The target is a DUF4174 domain-containing protein from Motilimonas.

Target sequence: MALSDWLCGLTLMGVSISAQAEKLETLASLQWSARVIVVWSEQDPRATIDLLNQEQAYLDERHVVWFVVHKAKLLSNYGGEIAPNFVANLNRMYPQEKGAVWLIGKDGGVKQTAQALNLDAIYGQIDAMPMRQREMQR

Starting minibinder sequence: RRRLSRTARRVRRILRRFLRNLSPRMRRIFEENQLTPQEVLDAFDNSSDITEEQLERILEIEGEDEYLQAVLRLVFGP

Predicted complex (target, then binder):
């Protein structure tokens, strides 16, 4: 307990310093770190969330962070803190009236919009990307 | 690979300078993606699809990080 607490304190202090002031406000800080799926769900998102959780290993392999928005409520596999203005920023950049599902590449570019979530199609698109090809060759 | 245009040579010269002294943020991006400065230069040199208009727009970028990211998007973004 005491040694583990001391080592934990050092680790937490280092992490706290590096992450202390940053809440996710837009996708900009994820650029080159993650690919992003945004889902604007008009209906109850339970089935969509269950599917994304079931597919988590395949999504993690592809460095995918997902956000599901329903009536301004947000669910995600993102592990950090999310700013209060994040959903509004998402809607400004990736308007729900232009597509229910958005795939954003590591370069920050929109790669696909769709009306329904199709993870097999998304995996096919990601696997064709140059950065994904490099990841798989390692 | 073919000879670079004058505009492309200007972009490459600035790119090489920025690649020698990566900011902390860009260094993290390179490390996370296992990307080396030489790979970026090689990809730039071998890209045949970069237009003169795209190169001129890159030259207008004042920030080092924004410049590097614009180049990365051109060579690795498809």
């Amino acid at each position: 307990m005491a040694l583990s607490d001391w080592l934990c304190g050092l680790t937490l202090m280092g992490v706290s310093i590096s992450a202390q002031a940053e809440k996710l406000e837009t996708l900009a800080s994820l650029q080159w770190s993650a690919r992003v799926i945004v889902v604007w769900s008009e209906q109850d998102p339970r089935a969509t969330i269950d599917l994304l959780n079931q597919e988590q290993a395949y999504l993690d392999e592809r460095h995918v962070v997902w956000f599901v928005v329903h009536k301004a409520k947000l669910l995600s596999n993102y592990g950090g803190e999310i700013a209060p203005n994040f959903v509004a920023n998402l809607n400004r950049m990736y308007p729900q009236e232009k597509g229910a599902v958005w795939l954003i590449g590591k370069d920050g570019g929109v790669k696909q919009t769709a009306q329904a979530l199709n993870l097999d199609a998304i995996y096919g698109q990601i696997d064709a990307m140059p950065m994904r090809q490099r990841e798989m060759q390692r | 690979r073919r000879r670079l245009s004058r505009t492309a040579r200007r972009v490459r010269r600035i790119l090489r300078r920025f690649l020698r002294n990566l900011s902390p943020r860009m260094r993290r991006i390179f490390e996370e993606n296992q990307l080396t400065p030489q790979e970026v230069l090689d990809a730039f040199d071998n890209s045949s699809d970069i237009t003169e208009e795209q190169l001129e727009r890159i030259l207008e970028i004042e920030g080092e990080d924004e410049y590097l990211q614009a180049v990365l998007r051109l060579v690795f973004g498809p």

All structures and outcomes here are computed, and none comes from a measurement.

## Round 1: Q34R

Does Q34R make binding stronger or weaker?

Prediction: Neither; about equal. The binder's loop residue Gln34 hydrogen-bonds to the target's Arg138 and rests against it, while its backbone bonds to the target's Arg134. Arginine keeps only the backbone bond, and the binder's Phe76 gains contact with Arg134. The glutamine side chain seems dispensable, but the starting design stays the best so far.

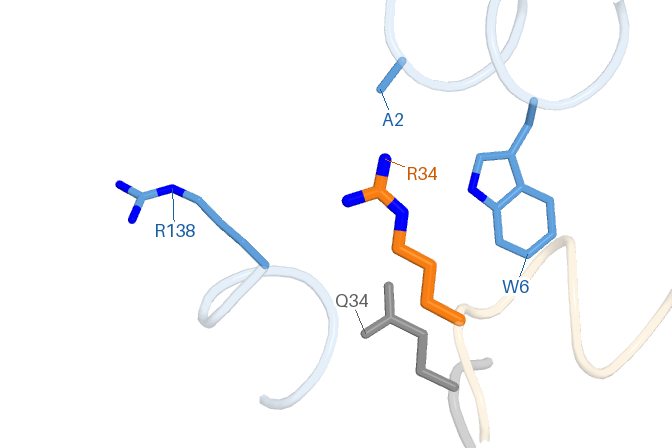
Q34R with the target's Ala2, Trp6 and Arg138; in the close-ups, the old side chain is gray, the new one orange and target residues blue. The close-ups each come from a single predicted structure, whose polar contacts are dashed; the text goes by what most predictions agree on, which may be fewer bonds.

## Round 2: N33D and R73M

Is there any binding penalty from N33D with R73M?

Prediction: Yes, a large one. Asn33, in the binder's second helix, hydrogen-bonds to the target's Trp32 backbone and Lys106, and through its own backbone to Arg134 and Arg138. Arg73, in the binder's fifth helix, lies against the target's Asp107 and bonds to its backbone. Both replacements remove side-chain hydrogen-bond donors, but the variant has no reliable pose and either could be responsible.

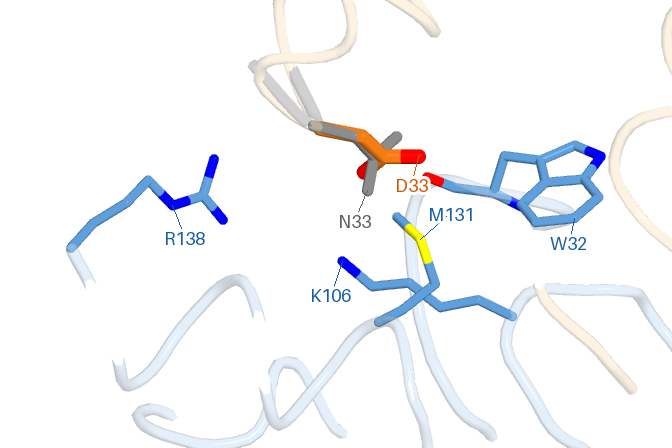
N33D, overlaid on the earlier pose, with the target's Trp32, Lys106, Met131 and Arg138.

## Round 3: Q34D

Relative to the best design so far, is the Q34D variant a tighter or a looser binder?

Prediction: Neither; affinity is about the same. Aspartate might seem suited to the target's arginines, yet it forms no salt bridge and loses glutamine's contacts with Arg138. The backbone bond to Arg134 survives, and the binder's Leu35 now touches that residue.

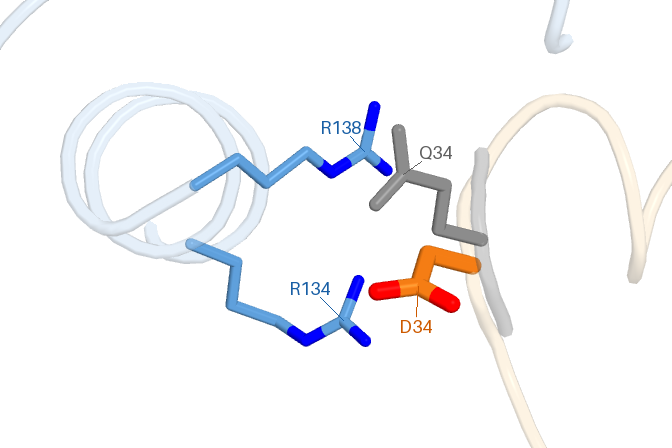
Q34D with the target's Arg134 and Arg138.

## Round 4: N33P

Would N33P count as an affinity-maturing change?

Prediction: No, it erodes affinity severely. No dependable pose emerges to replace the binder's Asn33 contacts with the target's Trp32, Lys106, Arg134 and Arg138. Proline lacks a backbone NH and constrains the chain, so it may distort this end of the second helix.

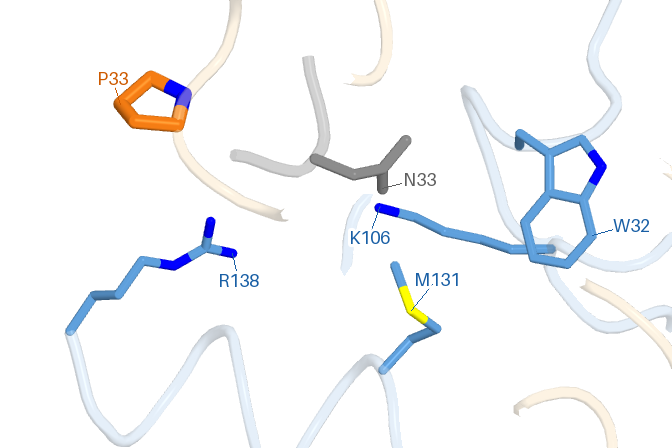
N33P, overlaid on the earlier pose, with the target's Trp32, Lys106, Met131 and Arg138.

## Round 5: I29V and N33L

What binding outcome is expected from I29V with N33L?

Prediction: Likely comparable to the best design so far. In the binder's second helix, Val29 sits against the target's Trp32 as isoleucine does. Leu33 gives up the bonds to the target's Trp32, Lys106 and Arg138, keeps the backbone bond to Arg134, and nestles against Trp32 and Met131.

The binder's Gln69 gains a hydrogen bond to Trp32, while its Glu32 loses one to the target's Ser33 and its Gln34 stops leaning on Arg138. Nonpolar contact may be making up for lost polar bonds.

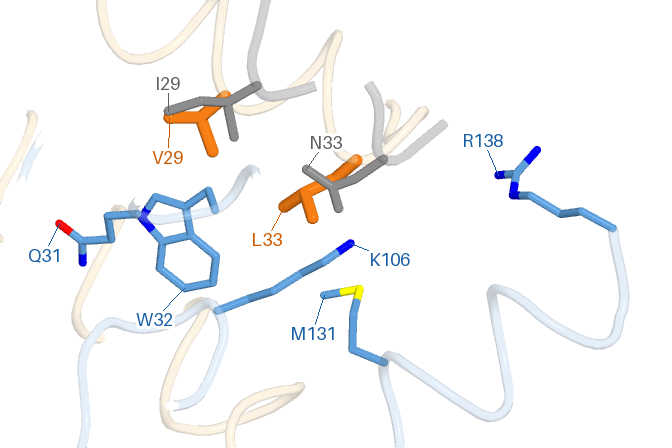
N33L and I29V with the target's Gln31, Trp32, Lys106, Met131 and Arg138.

## Round 6: F76Y

Which word fits the F76Y variant's binding: stronger or weaker?

Prediction: Neither; roughly equal. Phe76, in the binder's fifth helix, rests on the target's Met131. Tyrosine does too and also reaches Arg134, as does the binder's Leu35. The added hydroxyl finds no bonding partner on the target, which suggests the shared ring is what counts.

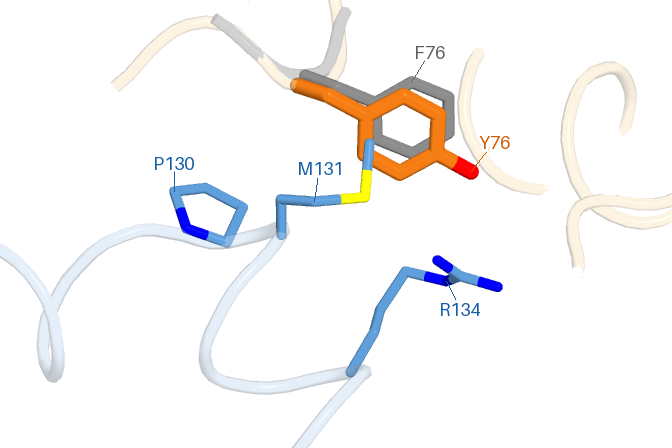
F76Y with the target's Pro130, Met131 and Arg134.

## Round 7: Q34S and E39R

Do Q34S and E39R together carry a binding penalty?

Prediction: Yes, a penalty. In the best design so far, the binder's Gln34 contacts the target's Arg134 and Arg138, and Glu39, in its third helix, forms a salt bridge with Arg134. The variant's pose is uncertain. Reversing the charge at 39 could repel Arg134, though this pair alone cannot establish that.

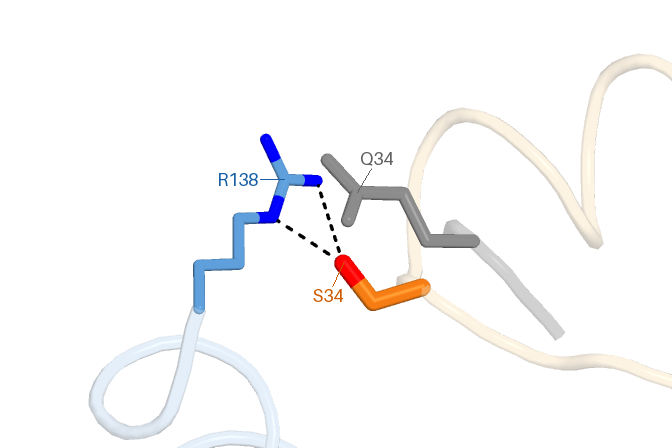
Q34S with the target's Arg138.

## Round 8: Q34S

Is the variant with Q34S alone a tighter or a looser binder?

Prediction: Neither; it about matches the best design so far. Serine preserves glutamine's contacts with the target's Arg134 and Arg138, and the binder's Phe76 gains contact with Arg134. This points to E39R, alone or in combination, as the source of the previous round's loss.

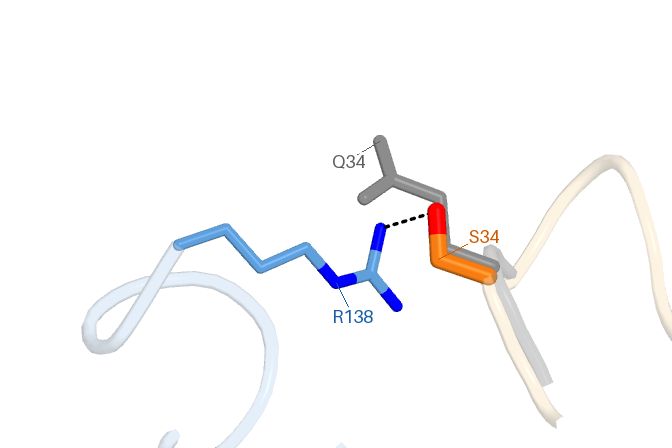
Q34S with the target's Arg138.

## Round 9: N33M and L72F

Would N33M with L72F mature affinity?

Prediction: No, affinity falls sharply. Leu72, in the binder's fifth helix, presses against the target's Trp32, whose backbone bonds to the binder's Asn33. Two larger side chains may crowd this tryptophan, but without a trustworthy pose neither can be singled out.

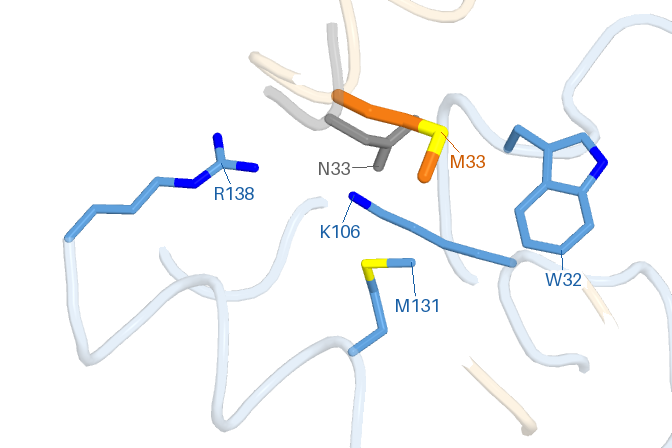
N33M with the target's Trp32, Lys106, Met131 and Arg138.

## Round 10: E32Q and Q69E

How is binding expected to respond to E32Q with Q69E?

Prediction: Likely improved. Gln32, in the binder's second helix, keeps glutamate's hydrogen bond to the target's Ser33. Glu69, in the fifth helix, only grazes the target's Gln31 and Trp32, as glutamine does. In effect a negative charge moves between helices, and the contacts do not explain the gain. Both substitutions carry forward as the best design so far.

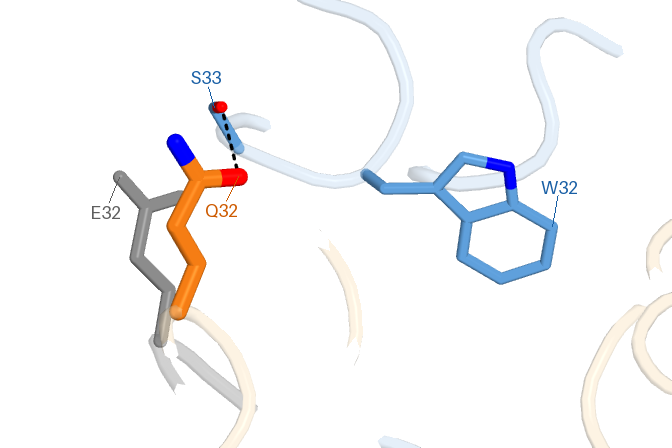
E32Q with the target's Trp32 and Ser33.

## Round 11: Q34R

On this new background, does Q34R give stronger or weaker binding?

Prediction: Neither; about equal. The binder's Gln34 hydrogen-bonds to the target's Arg138. Arginine instead lies against Arg138, bringing like charges close, and bonds to Arg134 through its backbone. The added contacts may offset any repulsion, and the substitution is not kept.

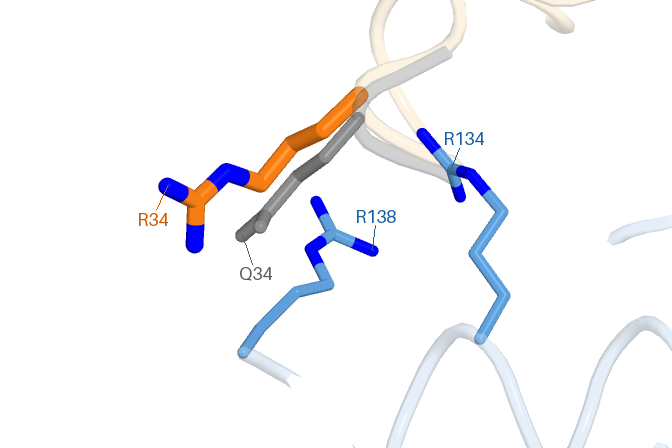
Q34R with the target's Arg134 and Arg138.

## Round 12: E39D and L72W

Is any binding lost with E39D and L72W?

Prediction: Yes, a great deal. On this background the binder's Glu39 has no consistent target contact, while its Leu72 meets the target's Trp32. The variant finds no convincing pose. Crowding by the bulky tryptophan is a plausible cause, though the substitutions are not separated.

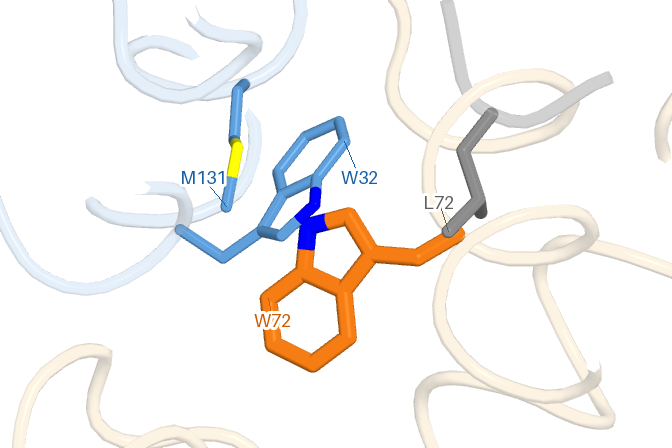
L72W with the target's Trp32 and Met131.

## Round 13: Q32K and L72K

Does Q32K with L72K make a tighter or a looser binder than the best design so far?

Prediction: Much looser. The binder's Gln32 bond to the target's Ser33 and its Leu72 contact with Trp32 give way to an uncertain pose. Lysine may be a poor stand-in for leucine's compact nonpolar surface. Every variant altering Leu72 has fared badly, but always with a second substitution.

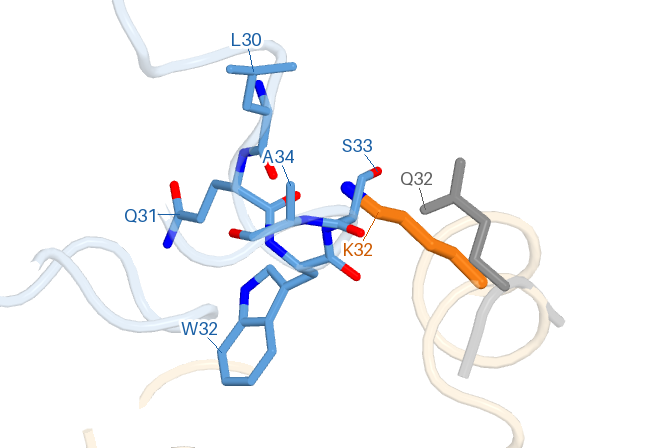
Q32K, overlaid on the earlier pose, with the target's Gln31, Trp32 and Ser33.

## Round 14: G77D

Is G77D an affinity-maturing change?

Prediction: Yes, it matures affinity substantially. Gly77, in the binder's terminal loop, offers only a backbone hydrogen bond to the target's Lys111. Aspartate forms a salt bridge with Lys111 and touches Met129. The binder's Leu35 also settles against Arg134, and its Glu69 now bonds to and rests on the target's Trp32.

A side chain here probably adds an anchor and steadies a flexible end. G77D joins the best design so far.

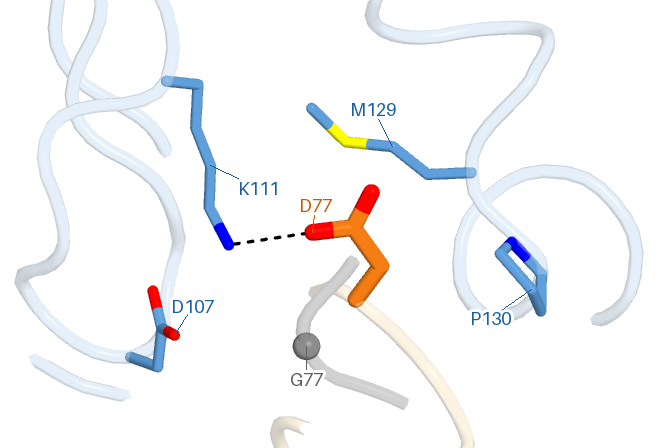
G77D with the target's Asp107, Lys111, Met129 and Pro130.

## Round 15: L35K

What is the expected binding outcome of L35K?

Prediction: Likely heavily impaired. The binder's loop residue Leu35 lies against the target's Arg134, and with lysine no credible pose remains. A positive charge probably sits badly beside that arginine, and the loop may also need leucine to hold its shape.

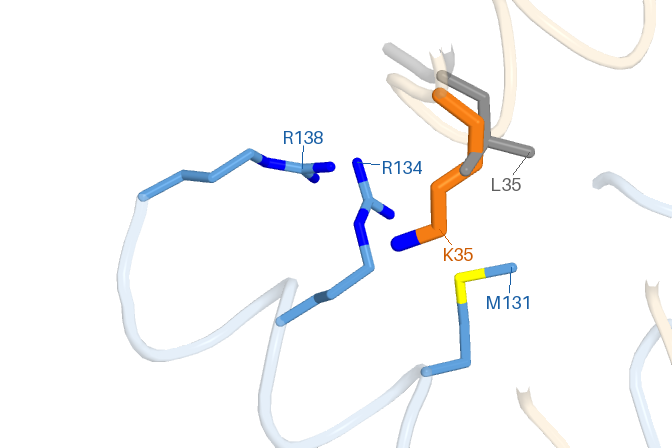
L35K, overlaid on the earlier pose, with the target's Met131, Arg134 and Arg138.

## Round 16: F76G

Is the F76G variant's binding stronger or weaker?

Prediction: Weaker. The binder's Phe76 covers the target's Met131 and Arg134 and shares a backbone-to-backbone hydrogen bond with Met131. Glycine keeps only that bond, and a new contact between the binder's Leu35 and Met131 does not make up the difference. Since tyrosine is tolerated, the ring's packing seems to matter.

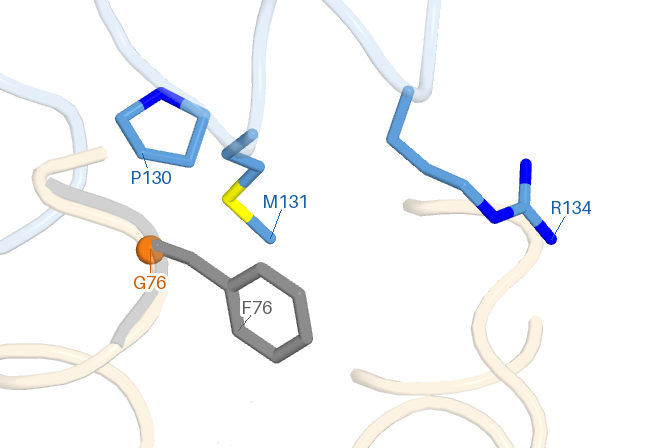
F76G with the target's Pro130, Met131 and Arg134.

## Round 17: E39D and D77N

Is there a binding penalty from E39D with D77N?

Prediction: None, and no bonus either, so neither is kept. The binder's Glu39 forms a salt bridge with the target's Arg134 on this background; Asp39 retains it and adds packing. Asn77 trades the salt bridge with the target's Lys111 for a hydrogen bond and still touches Met129. The binder's Asn33 loses its backbone bond to Arg134.

A charge at 77 therefore seems optional. The tolerance of Asp39 here also casts suspicion on L72W in round 12.

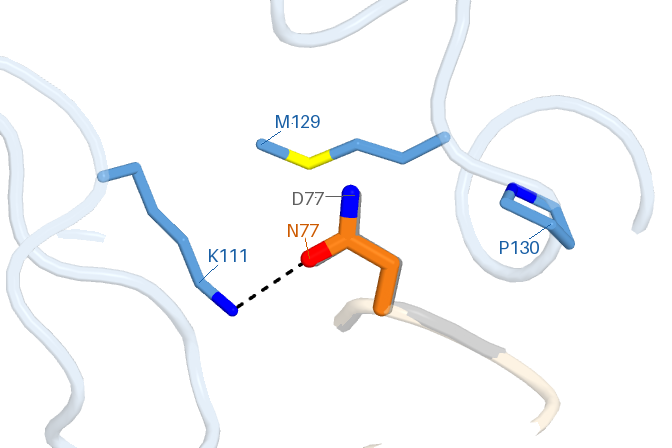
D77N with the target's Lys111, Met129 and Pro130.

## What the predictions favor

The best design overall carries E32Q, Q69E and G77D. It has a confidently modelled interface and is predicted to bind far better than the start.

Final sequence: RRRLSRTARRVRRILRRFLRNLSPRMRRIFEQNQLTPQEVLDAFDNSSDITEEQLERILEIEGEDEYLEAVLRLVFDP

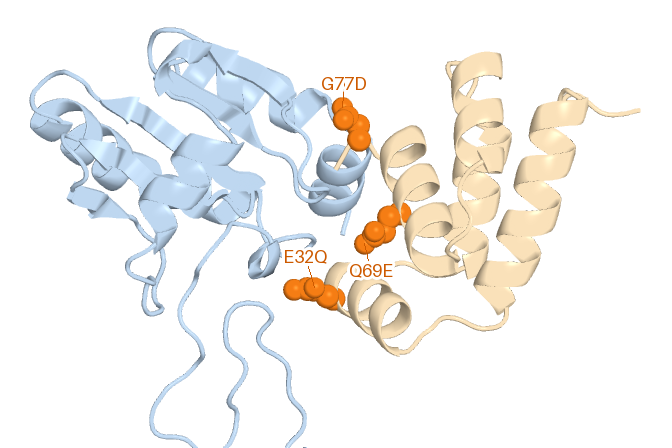
The final complex, with the target pale blue, the binder pale orange and side chains that differ from the start as orange spheres.

Around the target's Trp32, the predictions favor aliphatic side chains at binder positions 29 and 72, with asparagine at 33, or leucine alongside Val29. Gln32 and Glu69 help as a pair and contact the target's Ser33 and Trp32, respectively.

Against the target's Met131 and Arg134, they favor an aromatic ring at binder position 76, leucine at 35 and an acid at 39, while 34 accepts varied polar or charged residues. At 77, the site of the largest gain, a short polar side chain that reaches the target's Lys111 and Met129 is preferred. The binder's Arg73 pairs with the target's Asp107, and its Pro78 touches Trp32, Asp107 and Met131, though neither is tested alone.

The predictions argue against proline at binder position 33, lysine at 35 and glycine at 76. With less certainty, because the evidence comes from paired substitutions, they also disfavor arginine at 39 and bulky or charged replacements for Leu72.